Target, a DUF1832 domain-containing protein from a viral metagenome: MKLSVLERITLQNLLPAKGSYTNLKLLRVAREALSFTDAEHKVLNFRQEGEGDKTRTVWNIQQLVDKRTNLPIKGESDFIMKMVNANPENYEMRPILEDANINLGEVVTHMIIKELKSLEEKELLDQTLFTLFEKFIVSNQSEPLKIVK

Starting design, a 73-residue minibinder: QFYQEIDTNSGAWKRVMKRFMRTHPDVVAVLRDPNASEDEVEEGLEELEEMAAEAGINMGFETRLFYYQLRNQ

The site combines a strand edge with a neighboring helical surface. The binder's N-terminal segment pairs, backbone to backbone, with target Thr57, Trp59 and Ile61. On the binder's fourth helix, Phe61 rests among target Ile9, Gln12, Phe36, Phe46 and Thr57, while binder Asn58, Gly60, Phe61 and Glu62 hydrogen-bond with target Asn13. Glutamates on the third helix form salt bridges with target Arg28.

All structures and effects on binding described here are computed, and however credible they look, none has been measured. Each variant is compared with the baseline, the best design up to that point.

## Positions 62 and 72

Together, p.Glu62Gln and p.Asn72His are predicted to strengthen binding, and both enter the baseline. Gln62 keeps the hydrogen bond to target Asn13 without carrying a charge, which may suit that neutral partner. His72 grazes target Asp38, whereas the asparagine had no lasting contact, and binder Gln69 loses its hydrogen bond to target Gln48. Either mutation could be responsible.

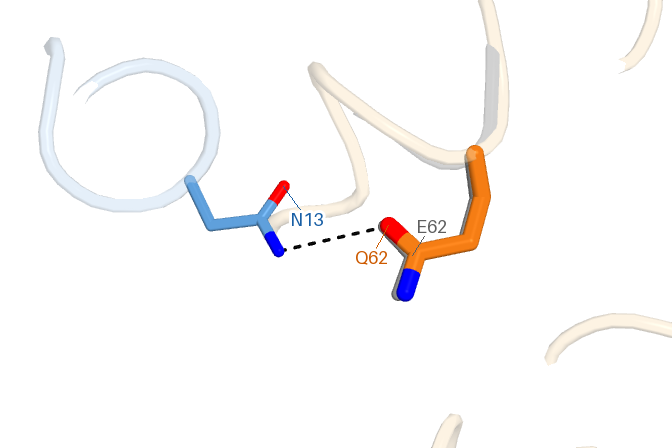
p.Glu62Gln beside target Asn13, with the old side chain gray, the new one orange and target residues blue. Here and below, any dashes link polar atoms that lie close in one sampled model; the text counts only contacts that most of the models share.

## Positions 6, 8, 11 and 62

With p.Ile6Tyr, p.Thr8Ser, p.Gly11Ala and p.Gln62Thr, predicted affinity falls sharply. Tyr6 preserves the strand pairing and reaches target Ile9 and Asn13, and Ala11 settles against target Asp53. However, Ser8 only brushes target Thr57, and the shorter Thr62 loses the hydrogen bond to Asn13. Binder Asn58 also releases the backbone of target Leu15, so a disturbed polar network may outweigh the added packing.

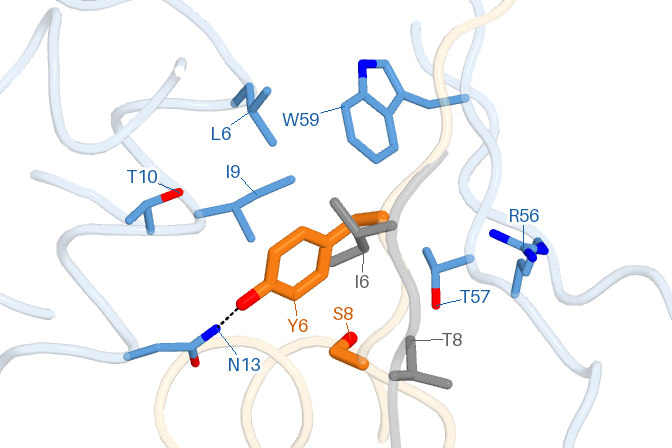
p.Ile6Tyr and p.Thr8Ser, with target residues including Ile9, Asn13, Thr57 and Trp59.

## Position 61

On its own, p.Phe61Leu is predicted to be severely damaging. Leucine still touches target Ile9 and Phe46, but gives up Gln12, Phe36 and the backbone hydrogen bond to Asn13. Binder Gln62 also switches from target Asn13 to Thr57. The broad aromatic ring probably fills this hollow and positions the helix in a way leucine cannot.

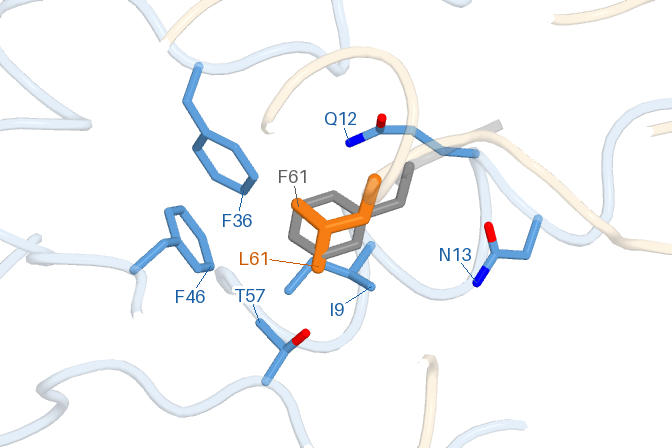
p.Phe61Leu among target Ile9, Gln12, Asn13, Phe36, Phe46 and Thr57.

## Position 71

The mutation p.Arg71Lys is predicted to be tolerated, without gain, and is not adopted. Lysine forms a salt bridge with target Asp38, where arginine had no persistent partner. An ion pair at the rim may earn little because water competes for both charges.

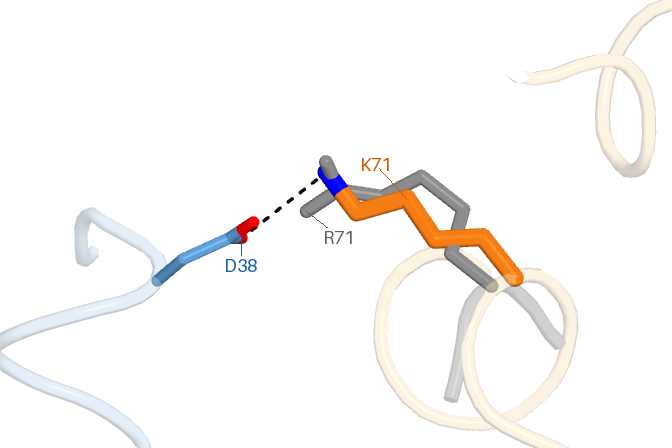
p.Arg71Lys beside target Asp38.

## Position 17

Predicted affinity rises with p.Met17Arg, which joins the baseline. Neither side chain on this first-helix position has a stable contact with the target, so the contacts do not explain the gain. An effect on the binder's own fold or overall charge is possible.

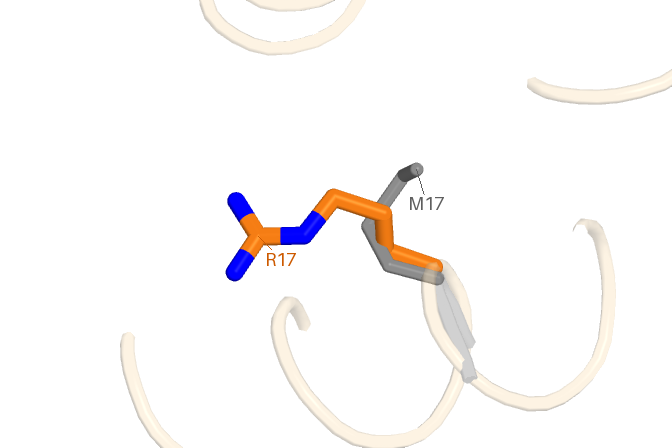
p.Met17Arg, with no target residue near enough to draw.

## Positions 5 and 64

The variant carrying p.Glu5Leu and p.Arg64Ala is a much poorer predicted binder. Leu5 keeps contact with target Val58 and adds Arg56, but cannot complement the latter's charge. Ala64 loses arginine's glancing contact with target Arg31. Hydrogen bonds also vanish from binder Ser10 to target Asp53 and from binder Gln62 to target Asn13, suggesting a wider shift in fit.

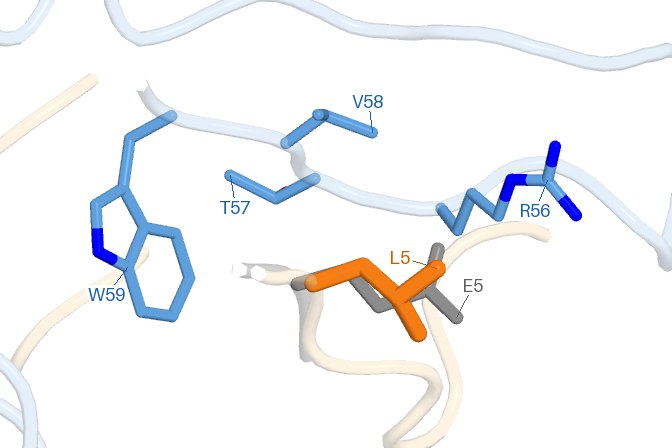
p.Glu5Leu near target Arg56, Thr57, Val58 and Trp59.

## Positions 6 and 68

Combining p.Ile6Arg and p.Tyr68Gly is predicted to weaken binding greatly, and the complex can no longer be modelled reliably. In the baseline, Ile6 lies against target Thr57 and Trp59, and Tyr68 against target Asp38 and His41. Arginine may fit the first spot badly, while glycine removes a ring and tends to destabilize helices.

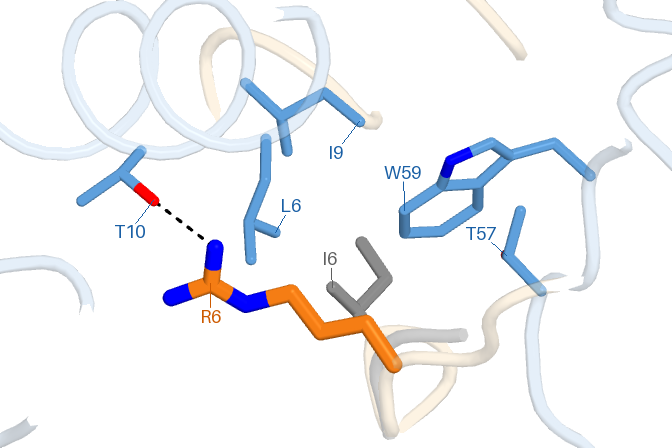
p.Ile6Arg, with target residues including Ile9, Thr57 and Trp59.

## Positions 4, 14, 46 and 64

Predicted affinity is lower with p.Gln4Ala, p.Lys14Leu, p.Glu46Asp and p.Arg64Ser. Ala4 retains its pairing with target Trp59 but no longer reaches Leu6 or Ile61. Leu14 cannot make lysine's hydrogen bonds to target Gly52 and Thr55. Asp46, apparently too short, loses the salt bridge to target Arg28, and binder Asp39 loses its own. A new hydrogen bond from Ser64 to target Ser35 seems insufficient compensation.

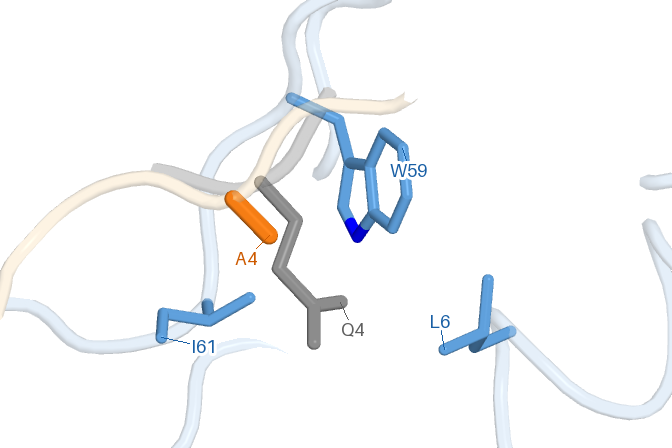
p.Gln4Ala near target Leu6, Trp59 and Ile61.

## Positions 2 and 61

The pair p.Phe2Leu and p.Phe61Leu is predicted to be highly damaging, leaving the binder's placement uncertain. Baseline Phe2 pairs with target Ile61 and leans on Gln63 and Met93. Since leucine at binder position 61 is already costly alone, this variant says little about position 2.

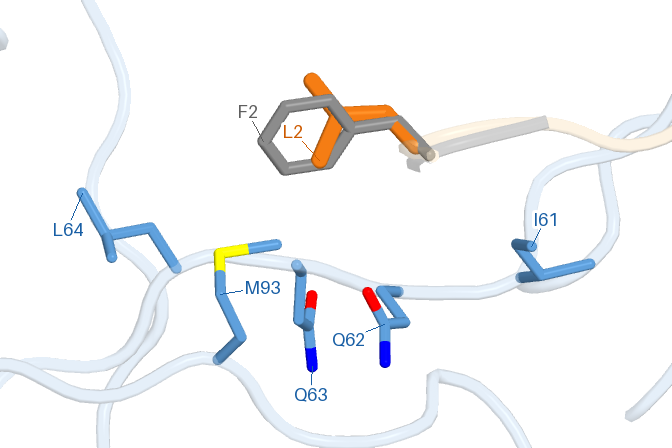
p.Phe2Leu, with target residues including Ile61, Gln63 and Met93.

## Positions 5 and 61

Predicted affinity drops steeply with p.Glu5Thr and p.Phe61Leu. Threonine, generally comfortable in strands, keeps contact with target Val58 and gains a hydrogen bond to Arg56. Leu61 again loses target Gln12, Phe36 and Asn13, which is probably enough to account for the result.

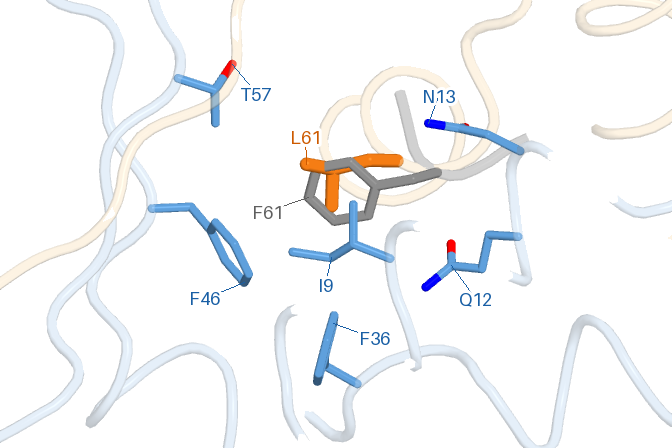
p.Phe61Leu amid target Ile9, Gln12, Asn13, Phe36, Phe46 and Thr57.

## Positions 3 and 4

Introducing p.Tyr3Arg and p.Gln4Met gives a poorer predicted binder. Met4 reproduces glutamine's contacts with target Leu6, Trp59 and Ile61. Arg3 trades tyrosine's packing against target Arg47 and Asn60 for contact with Val58 and a salt bridge to target Glu49. It also brings a positive charge close to Arg47, a plausible but unisolated cause.

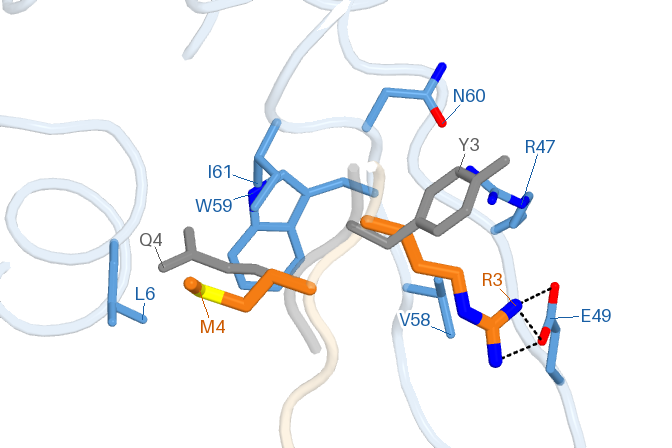
p.Gln4Met and p.Tyr3Arg, with target residues including Arg47, Glu49, Trp59 and Ile61.

## Positions 2, 3, 38 and 46

With p.Phe2Pro, p.Tyr3Lys, p.Glu38Phe and p.Glu46Lys, predicted affinity is far lower. Pro2 keeps a backbone bond to target Ile61 but loses Gln63. Lys3 bridges to target Glu49 while leaving Arg47 and Asn60. Phe38 removes a like-charge approach to target Glu32, but Lys46 abandons the salt bridge with target Arg28. Losing that bridge and both strand aromatics may outweigh the gains.

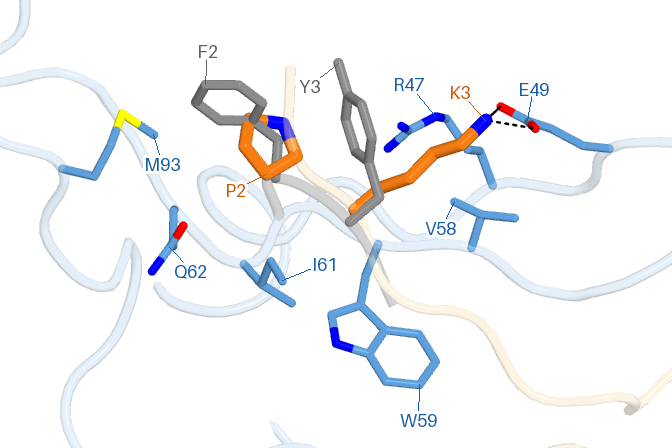
p.Phe2Pro and p.Tyr3Lys, with target residues including Arg47, Glu49, Ile61 and Met93.

## Positions 49, 57, 63 and 69

The set p.Glu49Arg, p.Ile57Leu, p.Thr63Ile and p.Gln69Glu is predicted to be advantageous, and all four are carried forward. Arg49 adds contact with target Ala17, although it replaces a salt bridge to target Arg31 with neighboring like charges. Binder positions 57 and 63 stay clear of the target, and position 69 still only skims target Gln48.

Elsewhere, binder Phe61 gains contact with target Thr57, while binder Thr8 and Arg64 gain hydrogen bonds to target Thr55 and Ser35, respectively. The binder may be better seated overall, though no single mutation can be credited.

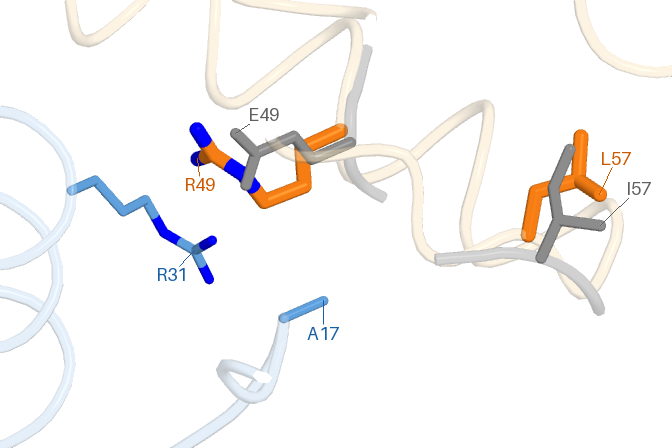
p.Glu49Arg and p.Ile57Leu, with target Ala17 and Arg31.

## Positions 3 and 14

Predicted affinity is essentially unchanged by p.Tyr3Phe and p.Lys14Ala, so the baseline stands. Phe3 keeps contact with target Val58 and Asn60 and adds Arg47, while Ala14 loses the hydrogen bond to target Thr55. Unless opposing effects cancel, both the tyrosine hydroxyl and the lysine side chain appear dispensable.

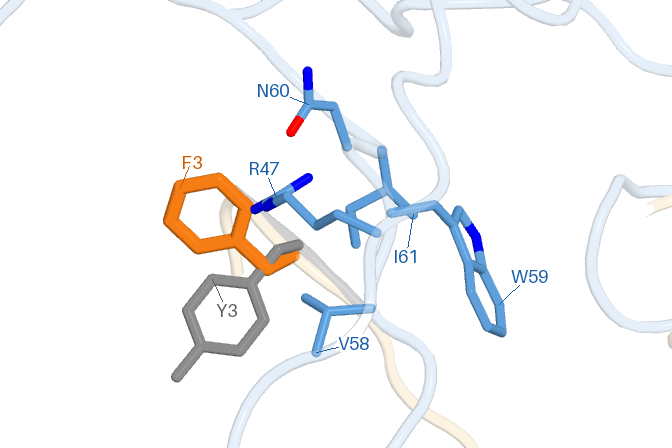
p.Tyr3Phe, with target residues including Arg47, Val58 and Asn60.

## Positions 49 and 58

Together, p.Arg49Glu and p.Asn58Pro are predicted to weaken binding. Glu49 restores the salt bridge to target Arg31 but loses Ala17. Pro58 still touches target Asn13, yet has no donor to replace asparagine's hydrogen bonds to the backbone of Asn13 and Leu15. That loss is a likely contributor, though the reversal at position 49 may also matter.

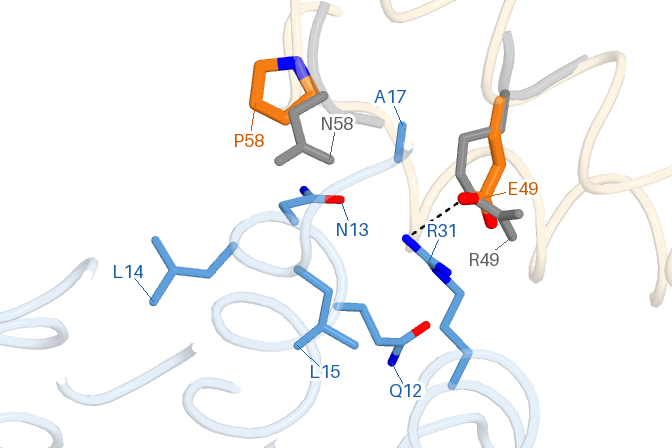
p.Arg49Glu and p.Asn58Pro, with target residues including Asn13, Leu15, Ala17 and Arg31.

## Positions 6 and 71

Predicted affinity falls with p.Ile6Gln and p.Arg71Ile. Gln6 preserves the pairing with target Thr57 and contact with Trp59, but puts a polar amide beside that ring. Ile71 loses the salt bridge that arginine makes to target Asp38 in this baseline. Binder Gln62 also loses its bond to target Asn13, and either mutation could underlie the decline.

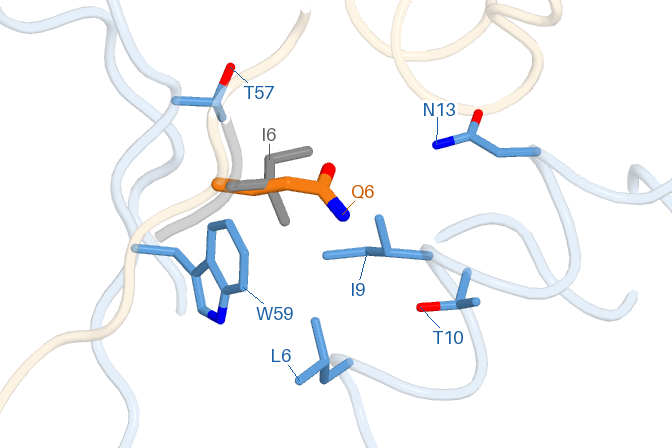
p.Ile6Gln, with target residues including Asn13, Thr57 and Trp59.

## The resulting design

The best design carries p.Met17Arg, p.Glu49Arg, p.Ile57Leu, p.Glu62Gln, p.Thr63Ile, p.Gln69Glu and p.Asn72His. It is a much better predicted binder than the starting design, with a confidently modelled interface.

Its sequence: QFYQEIDTNSGAWKRVRKRFMRTHPDVVAVLRDPNASEDEVEEGLEELREMAAEAGLNMGFQIRLFYYELRHQ

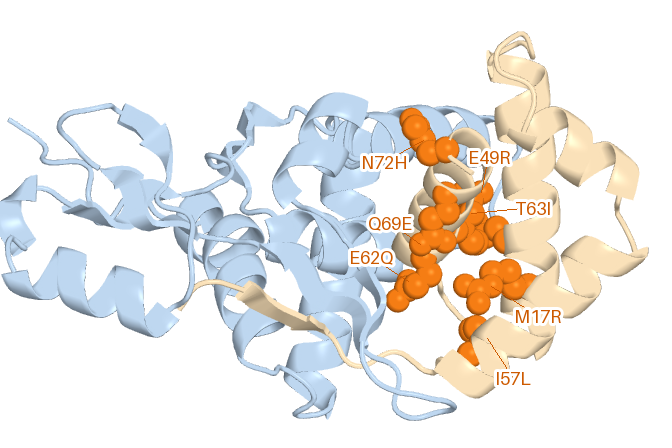
The whole final complex, with the target pale blue, the binder pale orange and side chains that differ from the start as orange spheres.

## What this target wants

The predictions most clearly favor phenylalanine over leucine at binder position 61, in the hollow lined by target Ile9, Gln12, Phe36 and Phe46. Beside it, they favor binder Asn58 and Gln62 as hydrogen-bonding partners for target Asn13.

The remaining preferences also rest on combined mutations and are tentative. Along the strand paired with target Thr57, Trp59 and Ile61, the predictions favor aromatics at binder positions 2 and 3, glutamine at 4, glutamate at 5 and a compact hydrophobic isoleucine at 6. On the helices, they favor binder Glu46 reaching target Arg28, Arg64 near target Ser35, and Tyr68 with a basic residue at 71 near target Asp38.

The predictions argue against positive charge at binder positions 3 and 46, bulky or polar replacements at 6, proline at 58 and glycine at 68. An extra salt bridge does not reliably raise predicted affinity, so it is a poor reason to disturb the strand pairing, the aromatic anchor or the network around target Asn13.